Mutating a minibinder against thioredoxin-dependent peroxiredoxin

The target is thioredoxin-dependent peroxiredoxin, with this sequence: MVAEGKKAPSFTLPDKDGSKYRLASSEADYTVLFFYPKDNTPGCTIEAKEFSKDINKFKKLNVEVVGVSGGDVDSKVKFAKKHKLKTRLLADKDFKVSQKYGFYGKKSFMGKTFNGIKRSTVILDKNRKVIKVFDRVKPRGHSKEVLEFIRSLTSQ

The starting minibinder has this sequence: DRYRRLRRELRYFKAFRRAVQRQLRRWLRQGVSRKSKLYRDLENTLFDPFEFIAQIEEDIERVLQ

Nothing here has been tested at the bench, and every structure and effect on binding is a model's prediction.

Trial 1. We begin with E9Q in the binder's first helix and F47L in its second, and predicted binding is about the same. Glutamine gives up the salt bridge from E9 to the target's K112. The ring of F47 lies against the target's P42, G43, I46 and P139, whereas leucine reaches only P139. Apparently these contacts can be spared. The starting sequence remains our working design.

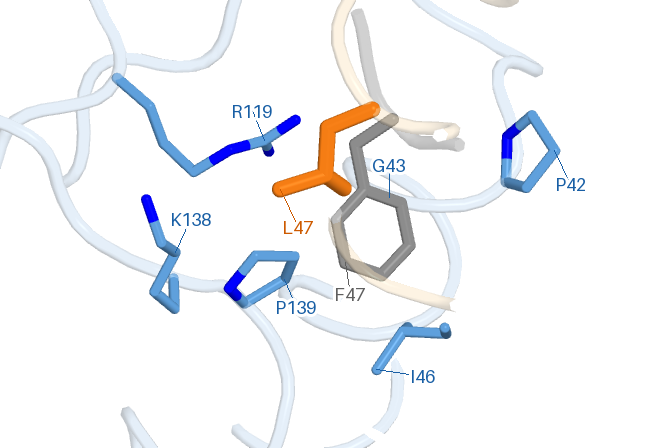
F47L beside the target's P42, G43, I46 and P139, with the old side chain in gray, the new one in orange and target residues in blue. The close-ups each come from a single predicted structure, whose polar contacts are dashed; some don't hold up in repeat predictions, and the text doesn't count them.

Trial 2. Now F47L comes with F52E, also in the second helix, and the pair is strongly disfavored by the calculation. The model can no longer place the binder reliably. F52 normally rests along the target's S108, F109, K112, T113 and F114, where a carboxylate would be a poor substitute for an aromatic ring. Since F47L was tolerated a moment ago, suspicion falls on F52E. We keep neither.

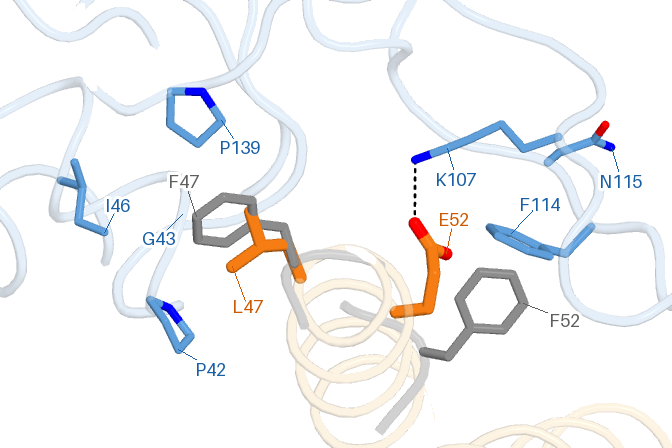
F52E and F47L, with the target's P42, I46, K107, F114 and P139.

Trial 3. With F47V alone, predicted affinity hardly moves. Like leucine, valine holds on to the target's P139 and lets go of P42, G43 and I46. This suggests that a smaller nonpolar side chain is enough here, though it offers no advantage, and F47 stays.

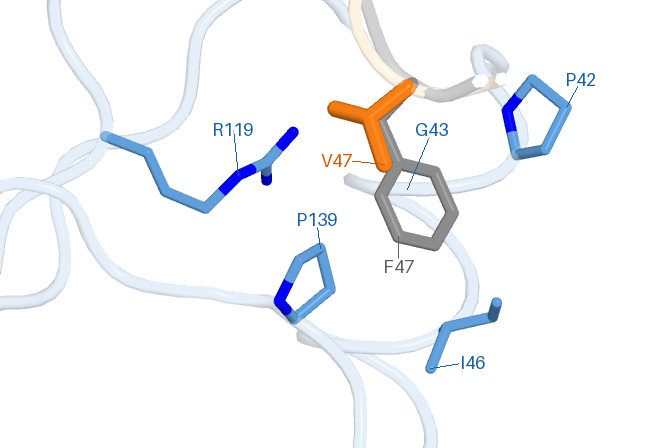
F47V near the target's P42, G43, I46 and P139.

Trial 4. A54L, further along the second helix, leaves the modelled interaction essentially unchanged. Leucine leans on the target's K38, just as alanine does. Nearby, the binder's E51 picks up the target's F114 but loses its salt bridge to R119. There seems to be room for the extra bulk but no net reward, so we keep alanine.

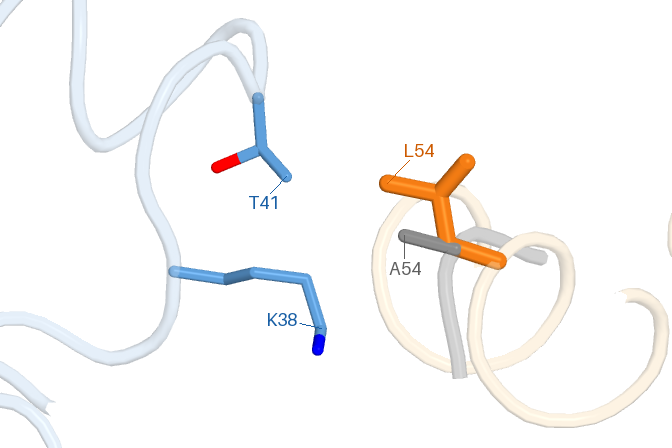
A54L next to the target's K38 and T41.

Trial 5. We combine E43Q and A54G, both in the second helix, and predicted binding is weaker. The binder's position becomes too uncertain for us to read new contacts. E43Q removes the charge that pairs with the target's R140, while A54G removes the methyl group against the target's K38 and may loosen the helix. Either could be responsible, and both are dropped.

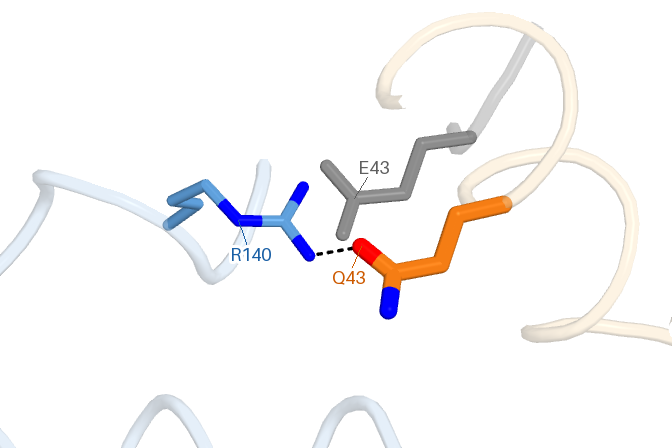
E43Q and the target's R140.

Trial 6. Next come F13L in the first helix and R40K in the second, which together are predicted to destabilize the complex. Again, no dependable arrangement emerges. In the working design, F13 touches the target's F109, M110 and K112, and R40 lies against the target's R140. Both replacements are smaller and may cover those surfaces less well, but we cannot separate their effects. The working design stands.

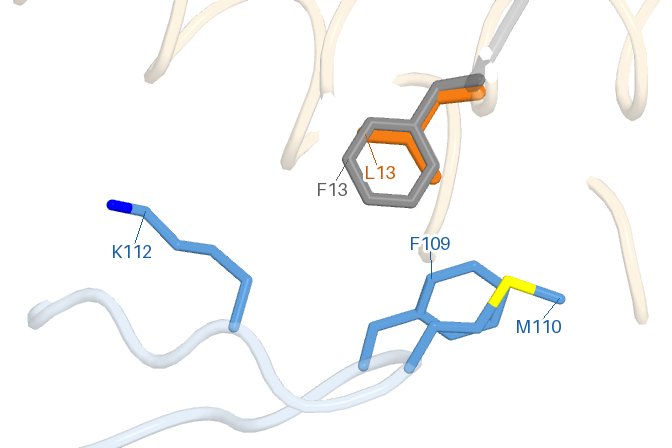
F13L with the target's F109, M110 and K112.

Trial 7. F16L and W27Y, both in the first helix, make little difference to predicted affinity. F16 sits against the target's F109 and M110, which leucine only grazes, and position 27 has no lasting hold on the target with either ring. The binder's Y12 and F13 also slip off M110, while its Q55 gains the target's K38. Some of the first helix's packing therefore looks dispensable. Neither mutation is adopted.

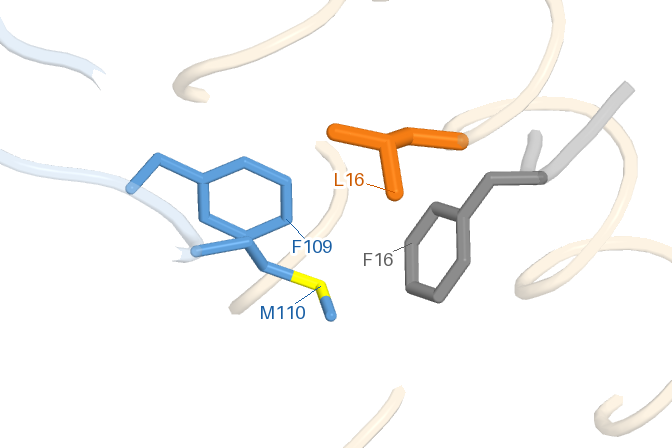
F16L alongside the target's F109 and M110.

Trial 8. We try E51L in the second helix, and the modelled interaction gets stronger. Glutamate touches the target's P37 and forms salt bridges with K107 and R119. Leucine gives up those bridges, keeps P37 and adds the target's T41. Salt bridges come with the cost of stripping water from charged groups, so in this setting a nonpolar contact may be the better bargain. E51L enters the working design.

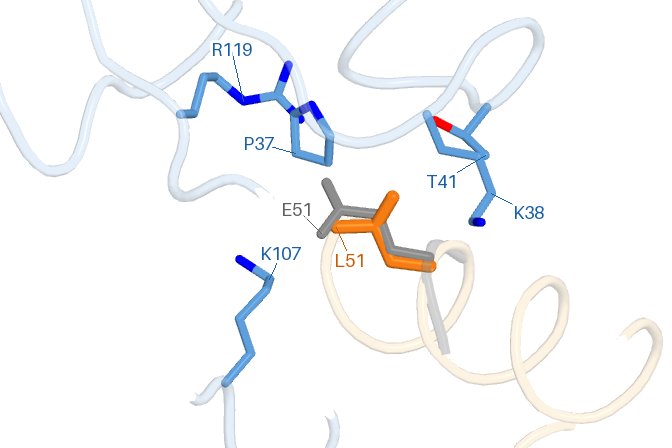
E51L among the target's P37, T41, K107 and R119.

Trial 9. P49Q, in the second helix, is paired with L51E, and predicted binding is much stronger. Glutamine touches the target's F109, as proline does. The restored E51 keeps the target's P37 and T41 and regains its salt bridge to R119, while the binder's N44 and Q55 pick up the target's K138 and K38, respectively. Notice that this sequence differs from the start only by P49Q, so that mutation accounts for the gain over the start. Proline cannot donate a backbone hydrogen bond, and replacing it plausibly lets the helix settle better on the target. We carry both mutations forward.

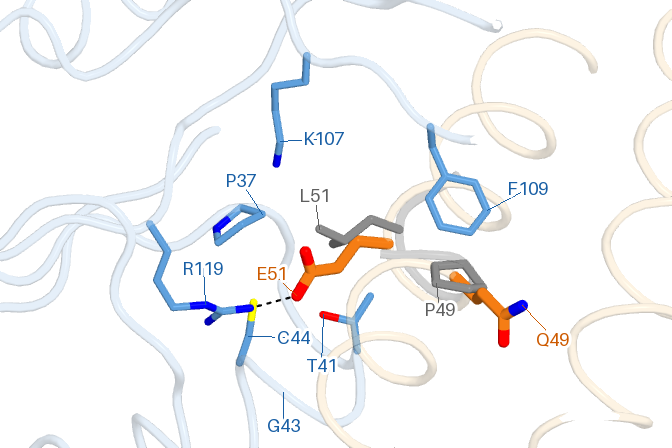
L51E and P49Q, with the target's P37, T41, K107, F109 and R119.

Trial 10. E43Q returns, this time with A54F, and predicted affinity is far lower. The salt bridge to the target's R140 fades to a glancing contact, and the binder's R40 leaves R140 too. F54 adds the target's T41 to its contact with K38, but the binder's Q55 loses its hydrogen bond and packing there, perhaps crowded out by the ring. Both pairs containing E43Q have lost ground, yet both also alter position 54, so the cause stays open. We discard the pair.

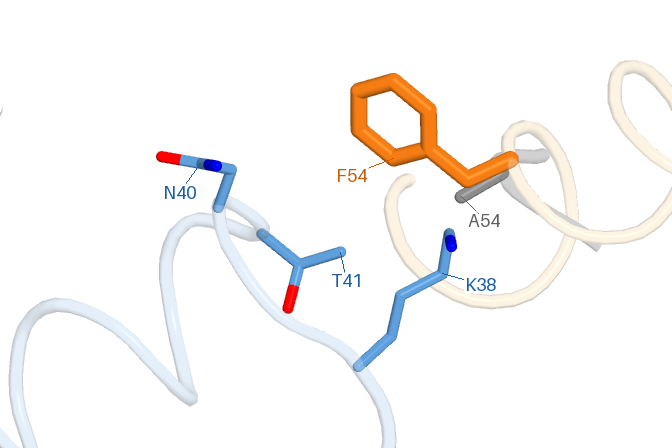
A54F beside the target's K38, N40 and T41.

Trial 11. For R62K, near the end of the second helix, the calculation shows no real preference. Neither side chain makes a persistent contact with the target, and the positive charge is preserved, so there is little reason to expect an effect. R62 remains.

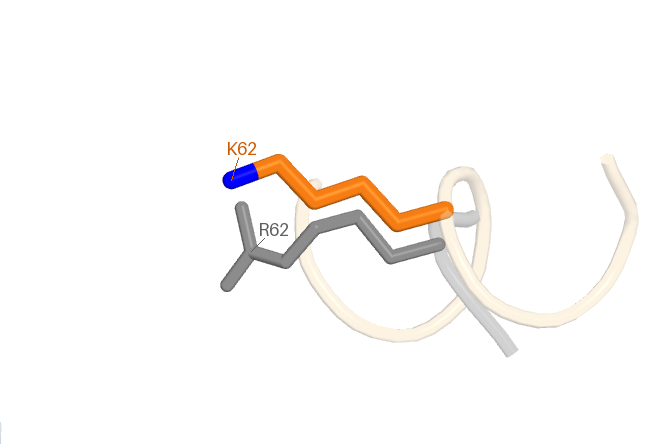
R62K, with no target residue near enough to be shown.

Trial 12. F47Y adds a hydroxyl to the binder's ring, and the modelled interaction gets weaker. Tyrosine keeps the contacts with the target's P42, G43, I46 and P139, and even adds a hydrogen bond to R140, so the contacts alone do not explain the loss. Since leucine and valine were tolerated earlier, one possibility is that this largely nonpolar site accommodates a polar group poorly. We stay with phenylalanine.

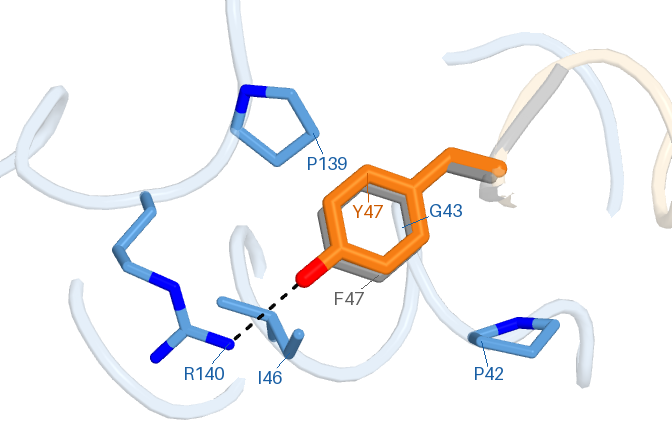
F47Y with the target's P42, G43, I46, P139 and R140.

Trial 13. We make the same substitution one helical turn along, F50Y, and predicted binding holds roughly level. Either ring rests on the target's P42, and the hydroxyl finds no partner on the target. The binder's E51 and F52 gain contacts with the target's K107, to no evident benefit. The working design keeps F50.

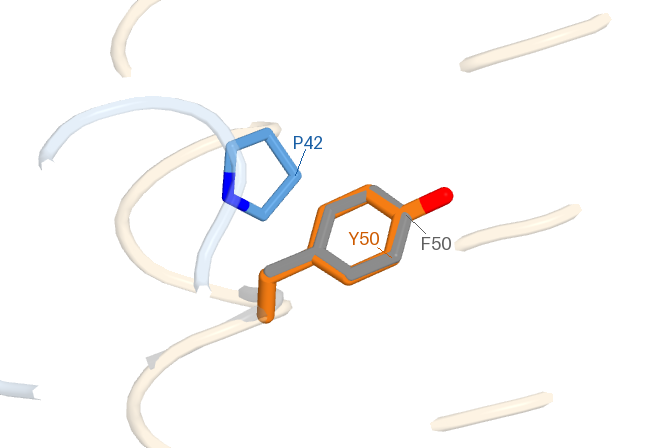
F50Y against the target's P42.

Trial 14. T45F and Q49L, both in the second helix, are together predicted to stabilize the complex. Threonine only brushes the target's F109, whereas phenylalanine lies against both F109 and M110. Leucine takes over glutamine's contact with F109, and the binder's F13 lets go of the target's K112. The likely explanation is fuller nonpolar cover for a hydrophobic patch, although we cannot divide the credit between the mutations. Both join the working design.

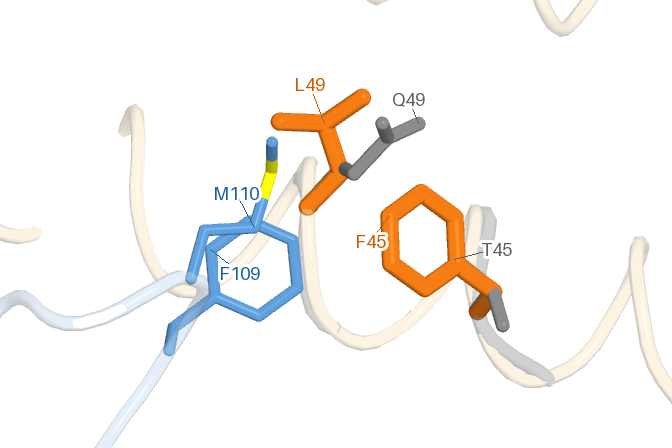
T45F and Q49L with the target's F109 and M110.

Trial 15. With F45L and F52Y in the second helix, predicted affinity is much as before. L45 keeps the target's F109 but not M110, and Y52 touches the target's F109, K112 and F114, just as phenylalanine does. The binder's F13 shifts from M110 toward F109 and K112. Preserving a nonpolar side chain at 45 and a ring at 52 appears sufficient, but we retain both phenylalanines.

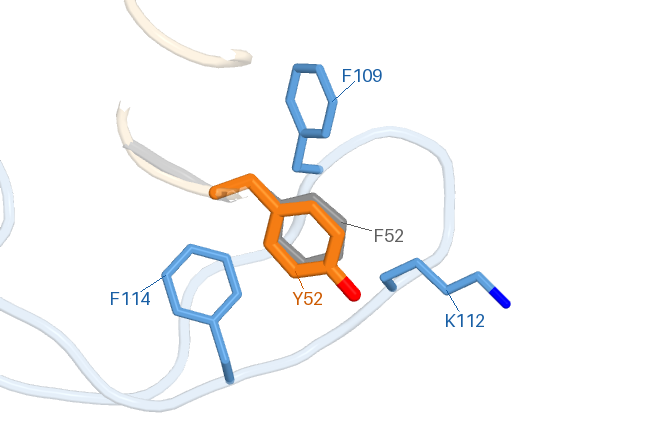
F52Y beside the target's F109, K112 and F114.

Trial 16. E58R reverses a charge late in the second helix, and it is disfavored by the calculation. E58 forms a salt bridge with the target's K38, whereas arginine brings a positive charge up to that lysine. The binder's Q55 also loses its hydrogen bond and packing with K38. Repulsion is the natural reading, and E58 stays.

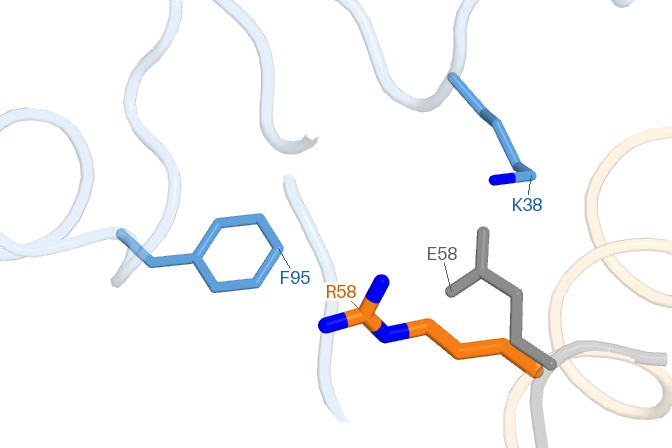
E58R near the target's K38 and F95.

Trial 17. We turn to K14E in the first helix and K35S in the binder's loop, and the modelled interaction is about as strong as before. Neither position engages the target consistently, before or after mutation. Making the binder less positive away from the interface seems to achieve little, and we leave both lysines in place.

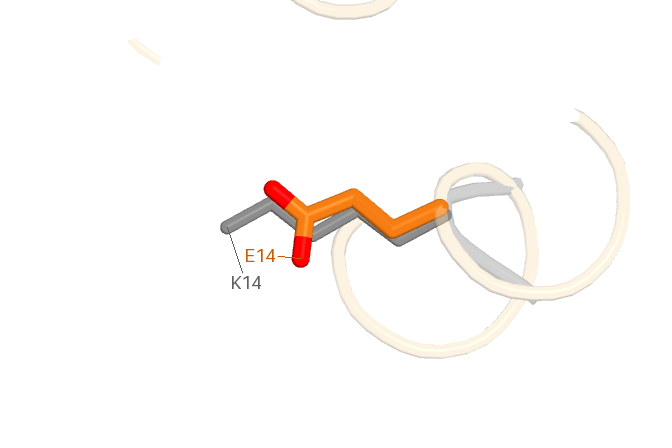
K14E, with no target residue within drawing range.

Trial 18. E51K and F52L alter neighbors in the second helix, and predicted binding is far weaker. K51 still touches the target's P37 and T41, but the salt bridge to R119 gives way to a positive charge close to both K107 and R119. L52 keeps the ring's partners, the target's F109, K112 and F114, while the binder's Q55 loses hold of K38. Repulsion at position 51 is the more obvious suspect, though the smaller side chain at 52 may contribute. We take neither forward.

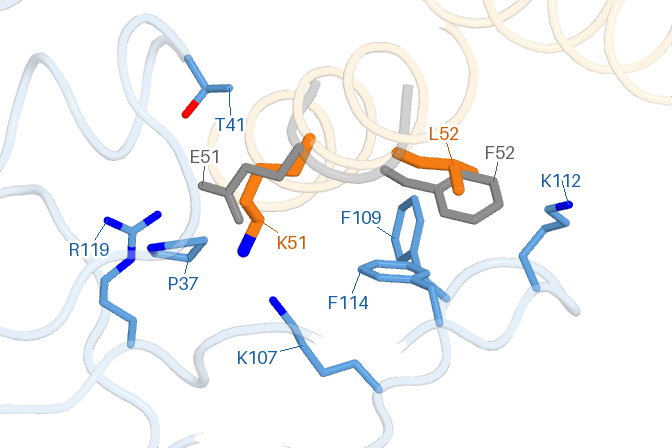
E51K and F52L among the target's P37, T41, K107, F109, K112, F114 and R119.

Trial 19. F13H, in the first helix, accompanies E58R, and predicted affinity is lower. Histidine preserves phenylalanine's contact with the target's M110. R58 again faces the like charge of the target's K38, and the binder's Q55 again loses that lysine. E58R did this on its own, so it could account for the loss, leaving the effect of F13H uncertain. The working design is unchanged.

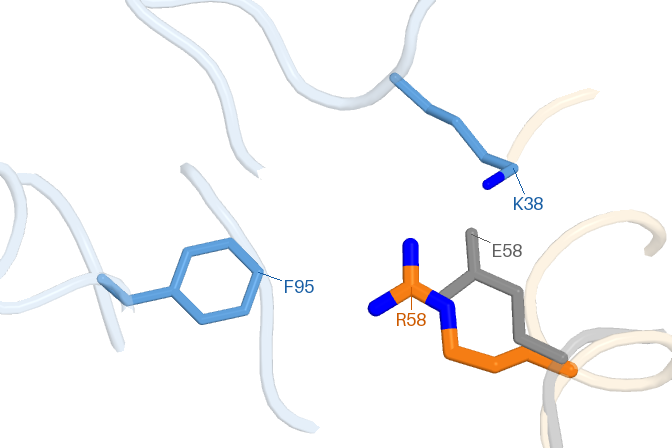
E58R with the target's K38 and F95.

The best design overall is the one from trial 14. It differs from the start only by T45F and P49L, its predicted binding is much stronger, and the model is confident about its interface.

Here is its sequence: DRYRRLRRELRYFKAFRRAVQRQLRRWLRQGVSRKSKLYRDLENFLFDLFEFIAQIEEDIERVLQ

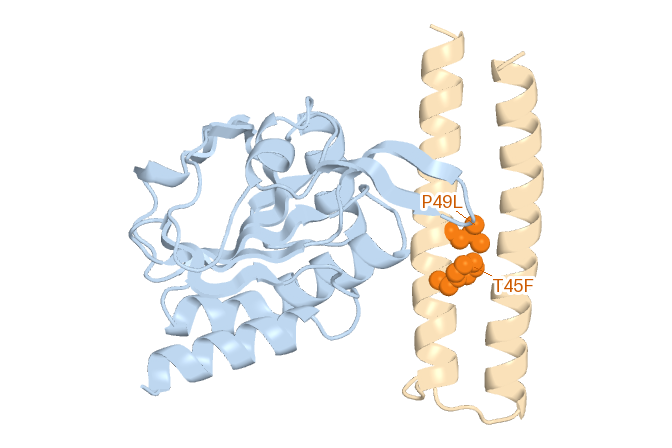
The whole final complex, with the target in pale blue, the binder in pale orange and the side chains that differ from the start as orange spheres.

So what does this target want? The predictions favor a binder whose second helix carries most of the interface, with no proline at position 49. They favor nonpolar cover for the target's F109 and M110, supplied by F45 and L49, with F13 and F16 touching M110 from the first helix. At binder position 52, phenylalanine or tyrosine suits the target's F109, K112 and F114, while glutamate and leucine appear only in strongly disfavored pairs. Position 47, facing the target's P42, G43, I46 and P139, does well with phenylalanine and appears to tolerate smaller nonpolar side chains, but tyrosine is disfavored. Position 50 accepts either ring against P42.

Around that packing, the predictions favor answering the target's positive charges. The clearest case is the target's K38, which takes a salt bridge from the binder's E58 and a hydrogen bond from Q55. The binder's E51 pairs with the target's R119, although leucine was favored at 51 while proline occupied position 49. Keeping E43 opposite the target's R140 and alanine at 54 is prudent, though their roles are not fully separated, whereas the bridge from E9 to the target's K112 looks optional. Above all, the predictions argue against a positive side chain at 58, and probably at 51, where it would meet the target's own lysines and arginine.